# Mutational analysis of a minibinder against a Nostocales mobilization protein

Target, a mobilization protein from Nostocales: MQKNTQRQEQSQNSCYRTQVVRMRVTQVEKEDLAKRTAQSGEKTLSDYLRKRAFEFAPRPEMPEINQEVARELRRMSAHLHSLALFAQRALAAGQMPKQNYEILREFGRQLAEYHLELKGKVLQQRIEQQDSCGGMG

Starting binder: MEEREERVKKIRRLIKEVLEFVEKYFGEFSEEIKKIIEIISSILERLSKRKPKKDEEFKNFVYKLLEKFLKYFDEFFKVFFKK

This is the structural model for those sequences.
């Protein structure tokens, strides 16, 4: 009883490892993990797994892809701006129909609107997190 | 599933058509279009590699966005090659 009580108190302090994680593996997987643990020089399978799991950041599927898309839209916007500048010069030289220039301008407006839409979702998430921290503060 | 596969195939076809037109014209104008198409292709491939059941609303939004962007190029080239 005293051992269990002490472990629960230190779990609340979160400085010591008091929690257990379990997983099922096939026999082949178990043997491969044991082999990898031995090759790594770690004392136990748990040490090996914990080190490998924490060595690489998790790859959250959707929050990461939202940020990746937003970054790509920003890069696209820069290239579209350059394209519009070239089109404007060609229009002034009589080498491009005005309709082509207007299509590029509309493309740019739409891209900016979509980029703001994605940023708006990120900004709302920040505001919610800020309100939570400010409420405590 | 099959509707998403058909949309992805349509987007790939549009990308190929735009690249074929761009290769006919050289210079800085063509290079900027190529970079935009590379970005569209990168987004398409990243979404296509993800499991289709997760965040379908976001993926469909982005696919519609990419298709709209490619249609701007399609219209641009149709006007460019008209009299």
């Amino acid at each position: 009883m005293q051992k269990n009580t002490q472990r629960q108190e230190q779990s609340q302090n979160s400085c010591y490892r008091t929690q257990v994680v379990r997983m099922r593996v096939t026999q082949v997987e178990k043997e491969d993990l044991a082999k990898r643990t031995a090759q790594s020089g770690e004392k136990t399978l748990s040490d090996y797994l914990r080190k490998r799991a924490f060595e690489f950041a998790p790859r959250p599927e959707m929050p990461e892809i939202n940020q990746e898309v937003a970054r790509e839209l920003r890069r696209m916007s820069a290239h579209l701006h350059s394209l519009a500048l070239f089109a404007q010069r060609a229009l002034a030289a009589g080498q491009m129909p005005k309709q082509n220039y207007e299509i590029l301008r509309e493309f740019g407006r739409q891209l900016a609107e979509y980029h703001l839409e994605l940023k708006g979702k990120v900004l709302q998430q920040r505001i919610e997190q800020q309100d939570s921290c400010g409420g405590m503060g | 599933m099959e509707e998403r596969e058909e949309r992805v195939k349509k987007i790939r076809r549009l990308i190929k058509e735009v690249l074929e037109f761009v290769e006919k014209y050289f210079g800085e104008f063509s290079e900027e279009i190529k970079k935009i198409i590379e970005i569209i292709s990168s987004i398409l491939e990243r979404l296509s590699k993800r499991k289709p059941k997760k965040d379908e609303e976001f993926k469909n939004f982005v696919y519609k966005l990419l298709e709209k962007f490619l249609k701007y190029f399609d219209e641009f080239f149709k006007v460019f090659f008209k009299k």

All structures and effects on binding described here were computed, not measured.

## Round 1

The starting binder, the initial running best, received four mutations: isoleucine 39 to valine, aspartate 55 to tyrosine, phenylalanine 69 to tyrosine and phenylalanine 80 to leucine. Ile39 had contacted target Glu72, Arg75 and Met76, Asp55 target Met62, and Phe69 target Met76, Phe107, Leu111 and Tyr114. Phe80 had grazed target Asn100.

Predicted affinity fell sharply. No reliable complex was modelled, and no single mutation could be blamed.

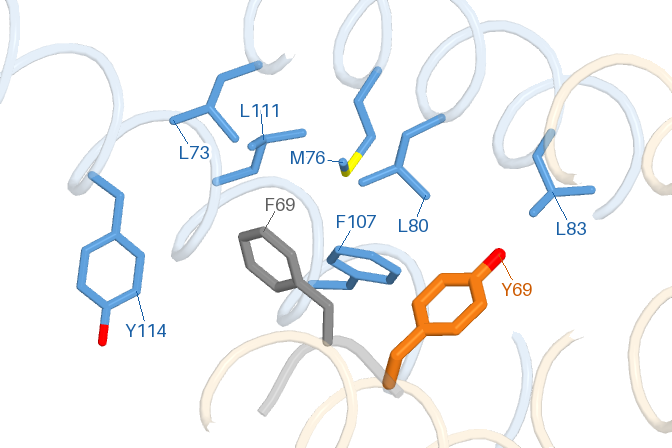
Binder phenylalanine 69 to tyrosine, overlaid on the earlier pose near target Met76, Phe107 and Tyr114, with the old side chain gray, the new one orange and target residues blue. Each close-up shows one of several predicted models, with close polar atoms joined by dashes; a bond that most other predictions lack is treated as absent in the text.

## Round 2

Glutamate 28 was changed to leucine and glutamate 32 to glutamine. Glu28 had brushed target Phe86, while Glu32 had hydrogen-bonded to target His79 and rested against Ser82 and Leu83.

The predicted result was a large loss of binding relative to the running best. The binder could not be placed with confidence. Both mutations removed negative charge, which may have mattered near target His79.

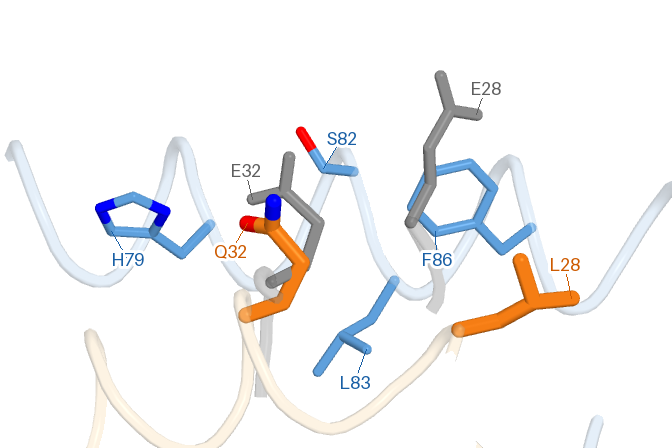
Binder glutamate 32 to glutamine and glutamate 28 to leucine, near target His79 and Phe86.

## Round 3

The mutations were phenylalanine 58 to aspartate, phenylalanine 61 to glutamine, glutamate 75 to glycine and phenylalanine 76 to isoleucine. Phe58 had lain against target Met62, Ile65, Asn66, Val69 and Leu118, and Phe61 against target Tyr114 and Glu117. Glu75 had touched target Ile103, and Phe76 target Met96, Asn100 and Leu104.

The combination was predicted to disfavor complex formation strongly. No dependable pose emerged. Removing three rings probably stripped away hydrophobic packing, and glycine may have loosened the helix.

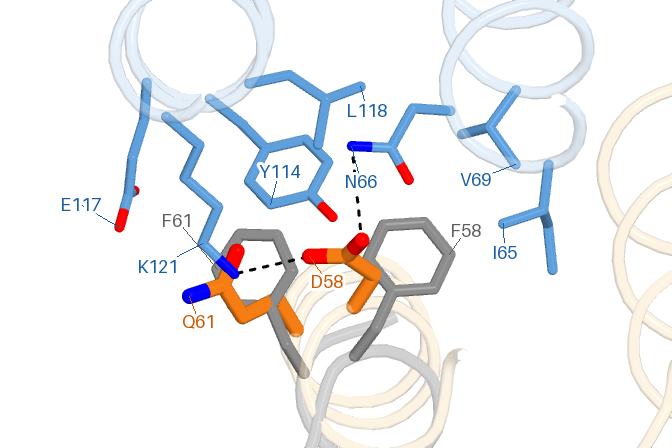
Binder phenylalanine 58 to aspartate and phenylalanine 61 to glutamine, near target Val69, Tyr114 and Leu118.

## Round 4

This round combined phenylalanine 29 to methionine, isoleucine 33 to methionine, serine 42 to phenylalanine and arginine 46 to glutamine. Phe29 had contacted target Leu83, Phe86 and Met96, and Ile33 target Leu83. Ser42 had skimmed target Glu72, and Arg46 had formed a salt bridge with target Glu68.

In the prediction, the variant ranked far below the running best. The methionines kept the old contacts, with Met29 adding target Ala87. Phe42 met target Glu68 and Glu72, while Gln46 moved to target Ile65. Trading a salt bridge for a ring beside acidic residues may have been costly.

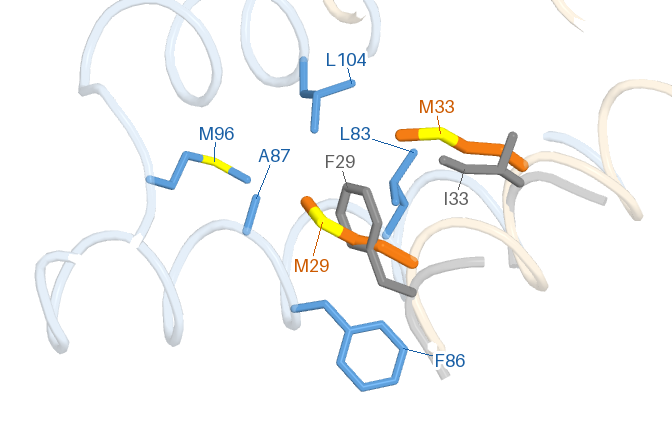
Binder phenylalanine 29 and isoleucine 33, each changed to methionine, near target Leu83, Phe86 and Met96.

## Round 5

Lysine 68 was changed to arginine and valine 79 to phenylalanine. Lys68 had hydrogen-bonded to target Tyr114, and Val79 had touched target Gln99 and Asn100.

Computed affinity dropped steeply. Arg68 still touched target Tyr114, without the hydrogen bond. Phe79 contacted target Asn100 and Ile103, while binder Tyr72 lost contact with that isoleucine, suggesting that the new ring crowded its neighbors.

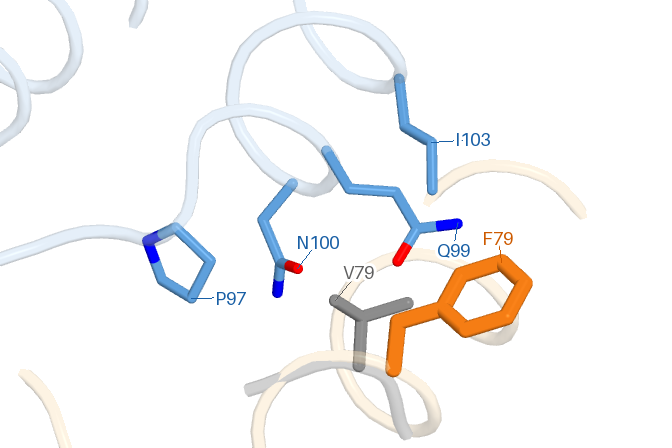
Binder valine 79 to phenylalanine, near target Gln99, Asn100 and Ile103.

## Round 6

Arginine 46 to glutamine was paired with valine 79 to alanine. Arg46 had bridged to target Glu68, and Val79 had met target Gln99 and Asn100.

Predicted binding showed a loss relative to the running best. Gln46 touched target Ile65 and hydrogen-bonded to Glu72, while Ala79 reached only target Gln99. A neutral hydrogen bond may have been a poor substitute for the salt bridge, although the smaller alanine could also have contributed.

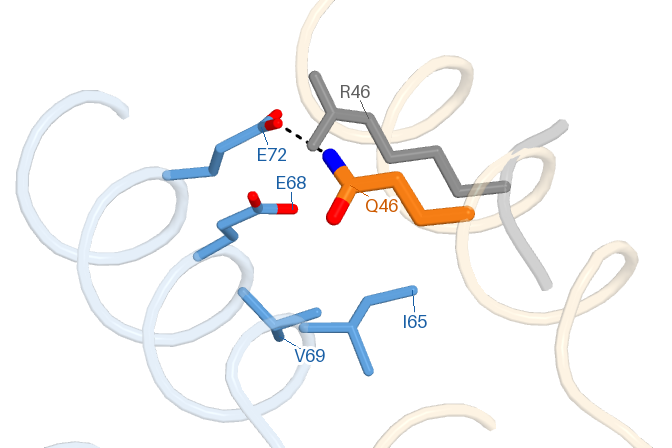
Binder arginine 46 to glutamine, near target Ile65, Glu68 and Glu72.

## Round 7

Lysine 35, which had leaned on target His79, was changed to arginine, together with valine 79 to threonine beside target Gln99 and Asn100.

The pair seemed to leave modelled complex formation essentially unaffected. Both residues kept their partners, probably because arginine preserved the charge and threonine the branched shape. The running best was retained.

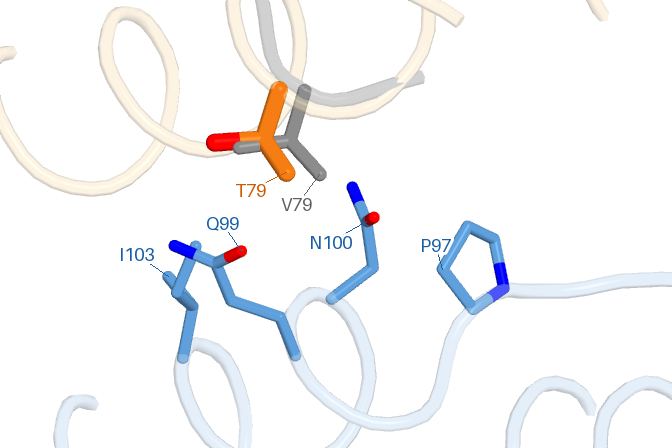
Binder valine 79 to threonine, near target Gln99 and Asn100.

## Round 8

Isoleucine 33 was changed to leucine and tyrosine 72 to phenylalanine. Ile33 had contacted target Leu83, and Tyr72 had spanned target Ile103, Glu106, Phe107 and Gln110.

The variant was predicted to rank well below the running best. Leu33 only grazed target Leu83, and Phe72 lost target Glu106 and Gln110. The tyrosine hydroxyl may have suited that polar rim, but its effect could not be separated from the looser fit at position 33.

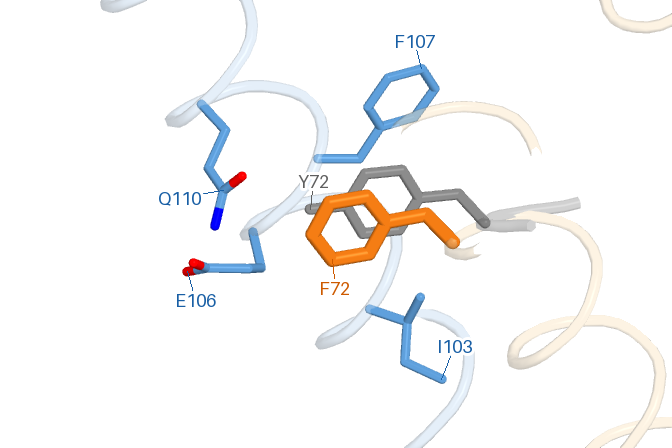
Binder tyrosine 72 to phenylalanine, near target Ile103, Glu106, Phe107 and Gln110.

## Round 9

The mutations were isoleucine 36 to lysine, leucine 47 to tryptophan, arginine 50 to glutamine and phenylalanine 61 to tyrosine. Ile36 had nestled among target Met76, His79 and Leu80. Leu47 had touched target Ile65, Arg50 target Glu61, and Phe61 target Tyr114 and Glu117.

Predicted affinity declined greatly, and no credible complex was obtained. Placing a charge in the largely hydrophobic site at position 36 was a plausible cause, though it was not tested alone.

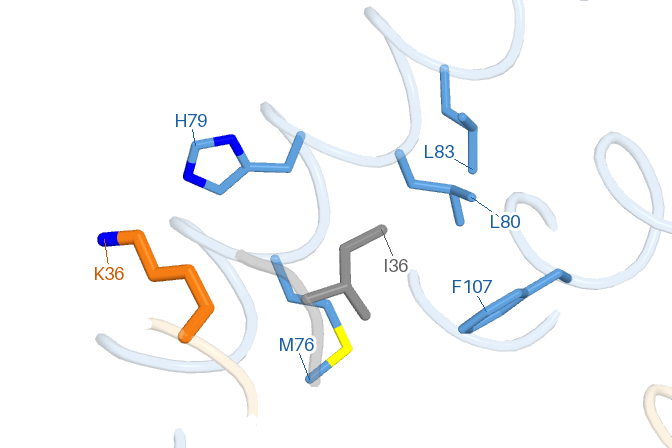
Binder isoleucine 36 to lysine, overlaid on the earlier pose near target Met76, His79 and Leu80.

## Round 10

Glutamate 28, marginally touching target Phe86, was changed to glutamine. Lysine 54, a loop residue salt-bridged to target Glu61, was changed to glutamate.

The computed outcome was a large loss of binding against the running best. Neither new residue held a steady target contact. Glu54 may have been repelled by target Glu61, and position 28 again lost its charge.

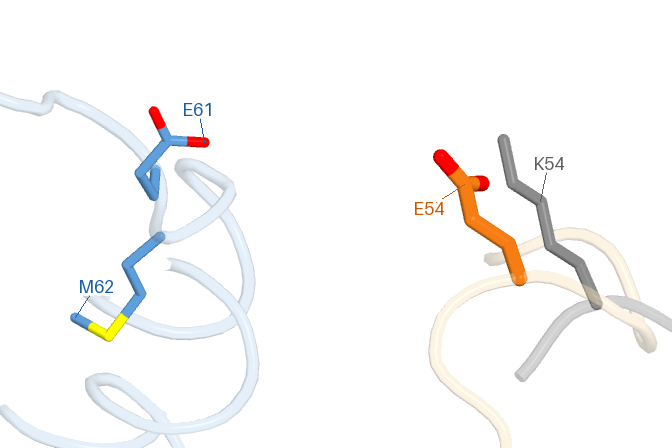
Binder lysine 54 to glutamate, near target Glu61 and Met62.

## Round 11

Glutamate 32 was changed to histidine and arginine 50 to lysine. Glu32 had engaged target His79, Ser82 and Leu83, and Arg50 target Glu61.

These mutations appeared to disfavor the modelled complex strongly. His32 retained its partners and the hydrogen bond, Lys50 shifted to target Ile65, and binder Phe76 lost target Met96. The contacts did not clearly explain so large a loss, although it fitted a preference for an acid at position 32.

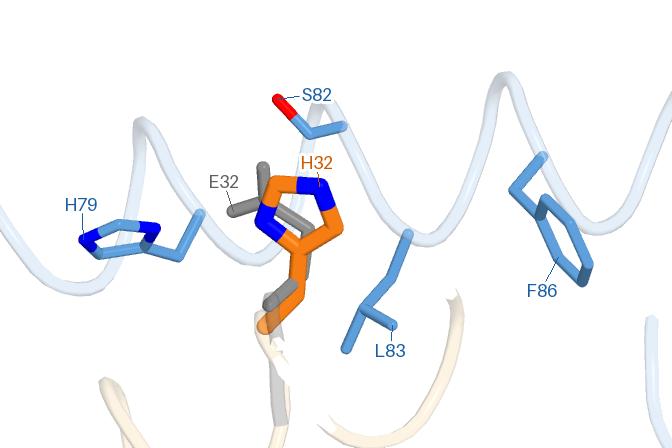
Binder glutamate 32 to histidine, near target His79, Ser82 and Leu83.

## Round 12

This round combined isoleucine 43 to valine, arginine 50 to glutamine, tyrosine 72 to leucine and phenylalanine 73 to leucine. Ile43 had touched target Glu72, and Arg50 target Glu61. Tyr72 had covered target Ile103, Glu106, Phe107 and Gln110, and Phe73 target Leu83 and Phe107.

The predicted ranking was far below the running best. Val43 added target Val69, Gln50 hydrogen-bonded to target Asn66, and Leu73 made no steady contact. Leu72 lost target Glu106 and Gln110, as phenylalanine had, again suggesting a role for the tyrosine.

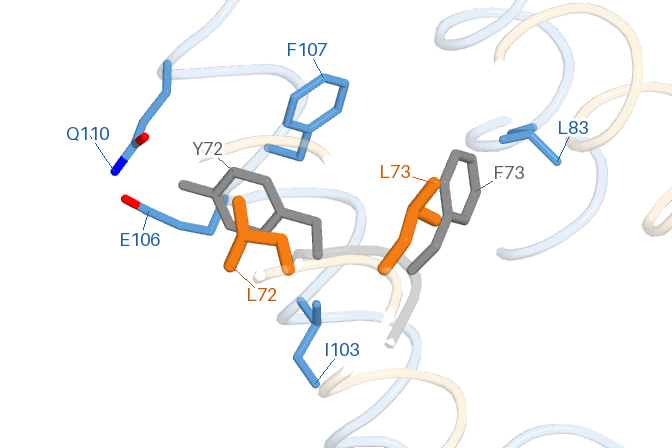
Binder tyrosine 72 and phenylalanine 73, each changed to leucine, near target Leu83, Ile103 and Phe107.

## Round 13

The mutations were leucine 65 to asparagine, phenylalanine 69 to tyrosine, phenylalanine 73 to leucine and lysine 83 to glutamine. Leu65 had contacted target Leu73 and Tyr114, Phe69 target Met76, Phe107, Leu111 and Tyr114, and Phe73 target Leu83 and Phe107. Lys83 had lacked a steady partner.

Predicted affinity rose, and this variant became the running best. Asn65 kept target Tyr114, Tyr69 kept all but that residue, and Leu73 kept target Phe107. Gln83 reached target Pro97, and binder Ile40 gained target Met76. The helices may have settled into a better fit, but no mutation could be credited individually. Tyr69 and Leu73, both present in earlier losing variants, were evidently acceptable here.

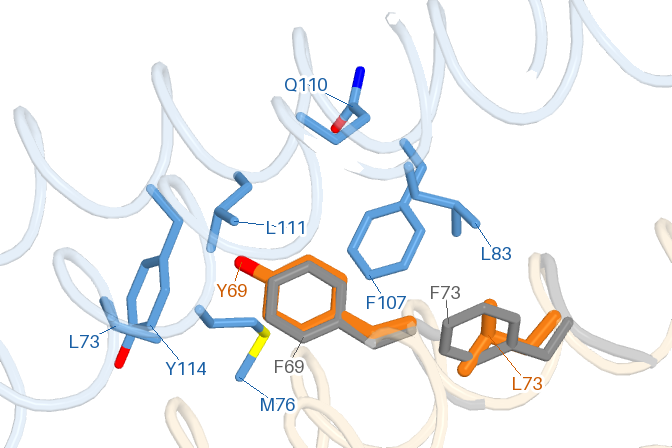
Binder phenylalanine 69 to tyrosine and phenylalanine 73 to leucine, near target Met76, Phe107 and Leu111.

## Round 14

Isoleucine 39 to alanine was paired with a reversion, tyrosine 69 to phenylalanine. Ile39 had contacted target Glu72, Arg75 and Met76, and Tyr69 target Met76, Phe107 and Leu111.

Binding was predicted to be weaker than for the running best. Ala39 retained only target Met76, whereas Phe69 added target Gln110 and Tyr114. Lost packing at position 39 was a likely explanation, though the missing hydroxyl could also have mattered.

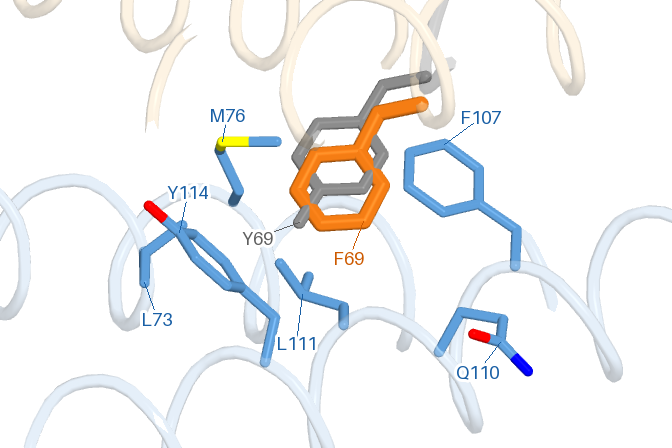
Binder tyrosine 69 to phenylalanine, near target Phe107, Gln110 and Tyr114.

## Round 15

Isoleucine 43, adjoining target Glu72, was changed to leucine, and leucine 44, which had no steady target contact, to valine.

Modelled complex formation seemed about the same, and the running best was kept. Leu43 added target Val69, while Val44 remained outside the interface. Both positions apparently tolerated these conservative aliphatic exchanges.

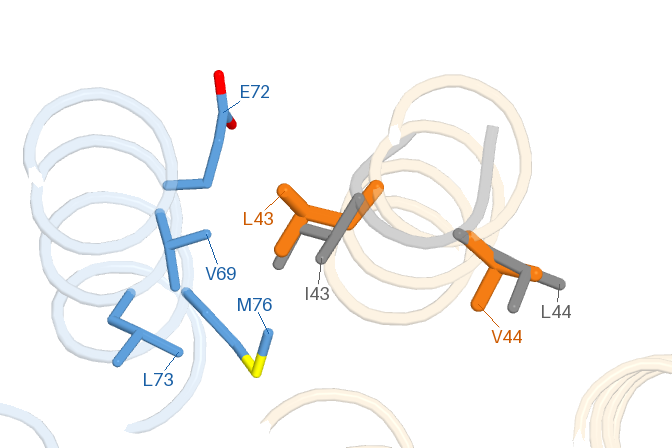
Binder isoleucine 43 to leucine and leucine 44 to valine, near target Val69 and Glu72.

## Round 16

Aspartate 55 was changed to phenylalanine and phenylalanine 76 to leucine. Asp55 had just brushed target Ile65. Phe76 had contacted target Met96, Asn100 and Leu104, with a backbone hydrogen bond to that asparagine.

The variant was computed to rank far below the running best and had no trustworthy pose. Leucine may have underfilled the site at position 76, or a ring at position 55 may have been disruptive, as round 1 also allowed.

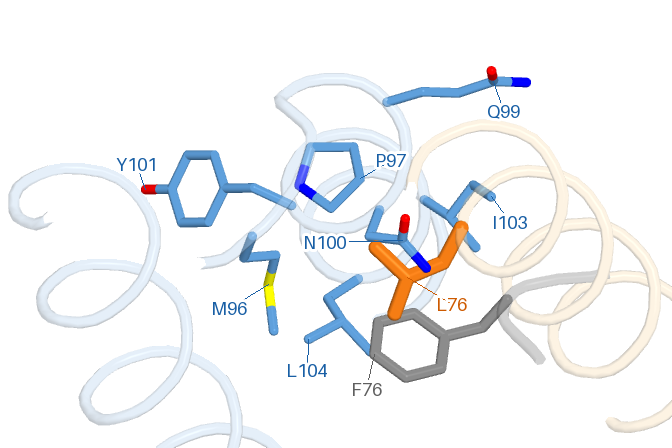
Binder phenylalanine 76 to leucine, overlaid on the earlier pose near target Met96, Asn100 and Leu104.

## Round 17

The mutations were tyrosine 72 to isoleucine, glutamate 75 to aspartate, phenylalanine 76 to tyrosine and phenylalanine 80 to leucine. Tyr72 had spanned target Ile103, Glu106, Phe107 and Gln110, and Glu75 had touched target Ile103. Phe76 had met target Met96, Asn100 and Leu104, and Phe80 had skimmed target Asn100.

Expected affinity fell heavily, with no reliable placement of the binder. Both aromatic positions 72 and 76 had changed, and the site around the latter may have accommodated a hydroxyl poorly.

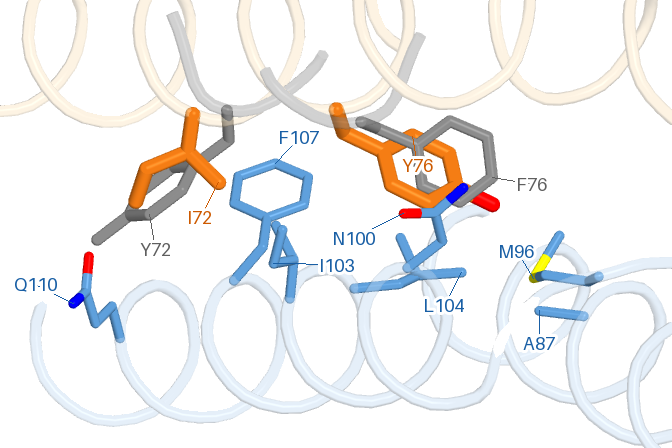
Binder phenylalanine 76 to tyrosine and tyrosine 72 to isoleucine, near target Met96, Leu104 and Phe107.

## Round 18

Glutamate 75 and phenylalanine 80 were each changed to leucine. Glu75 had rested against target Ile103, and Phe80 had lightly touched target Asn100.

The predicted result was a gain in binding, and the variant became the running best. Both leucines kept the previous partners, and binder Tyr69 gained target Gln110. Leucine probably suited the nonpolar target Ile103 better than glutamate had, although the two mutations were not separated.

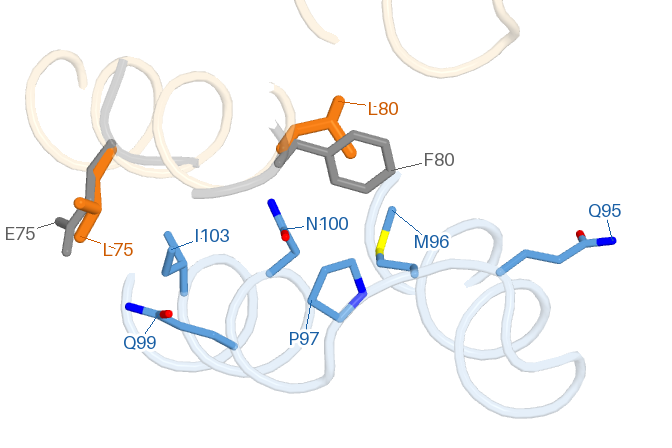
Binder glutamate 75 and phenylalanine 80, each changed to leucine, near target Asn100 and Ile103.

## Round 19

This round combined glutamate 28 to leucine, isoleucine 33 to methionine, phenylalanine 58 to tyrosine and leucine 80 to isoleucine. Glu28 had contacted target Phe86, Ile33 target Leu83, and Phe58 target Ile65, Asn66, Val69 and Leu118. Leu80 had grazed target Asn100.

The set was predicted to disfavor complex formation markedly. Leu28 and Met33 kept their partners, and Ile80 met target Met96. Tyr58 hydrogen-bonded to target Asn66 but lost Val69 and Leu118, suggesting that the hydroxyl drew the ring off its hydrophobic seat.

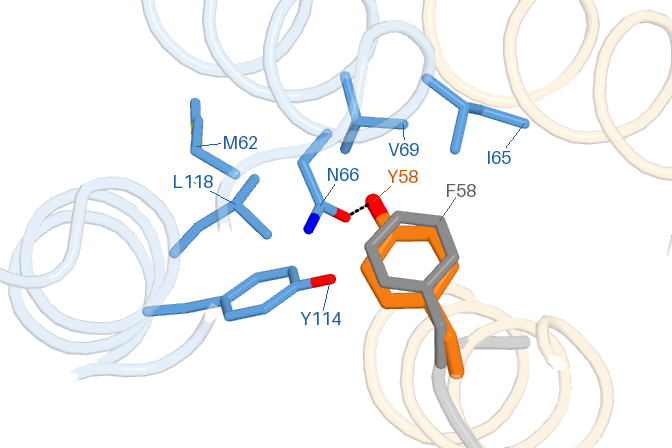
Binder phenylalanine 58 to tyrosine, near target Asn66, Val69 and Leu118.

## Best design and target preferences

The round 18 variant was best overall, with a confidently modelled interface and better predicted binding than the start. It carried Asn65, Tyr69, Leu73 and Gln83 from round 13, plus Leu75 and Leu80.

Final binder: MEEREERVKKIRRLIKEVLEFVEKYFGEFSEEIKKIIEIISSILERLSKRKPKKDEEFKNFVYKNLEKYLKYLDLFFKVLFKQ

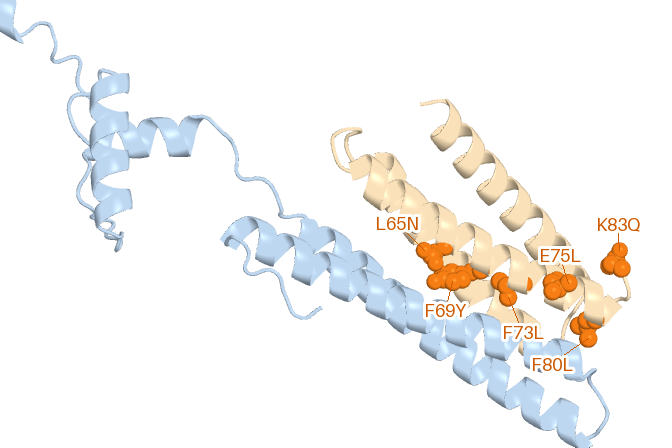
The final complex, with the target pale blue, the binder pale orange and side chains differing from the start as orange spheres.

Because mutations were always combined, preferences at individual positions remained inferences. The predictions favored hydrophobic packing from the binder's second and third helices. On the second, Phe29 and Ile33 covered target Leu83, while Ile36 and Ile39 flanked target Met76. On the third, the favored residues were phenylalanine at 58 against target Val69 and Leu118, at 61 against target Tyr114, and at 76 against target Met96 and Leu104. Tyrosines 69 and 72 and Leu73 surrounded target Phe107, and leucine was favored at 75 beside target Ile103.

Among polar contacts, the predictions favored glutamate at binder positions 28 and 32, the latter bonding to target His79 and Ser82, and arginine at 46 facing target Glu68 and Glu72. Conservative changes were tolerated at binder positions 35, 43, 44 and 79. The predictions argued against charge at 36 or 58, an acid at 54, smaller residues at 39, rings at 55 or 79, and any tested replacement of Phe58, Tyr72 or Phe76.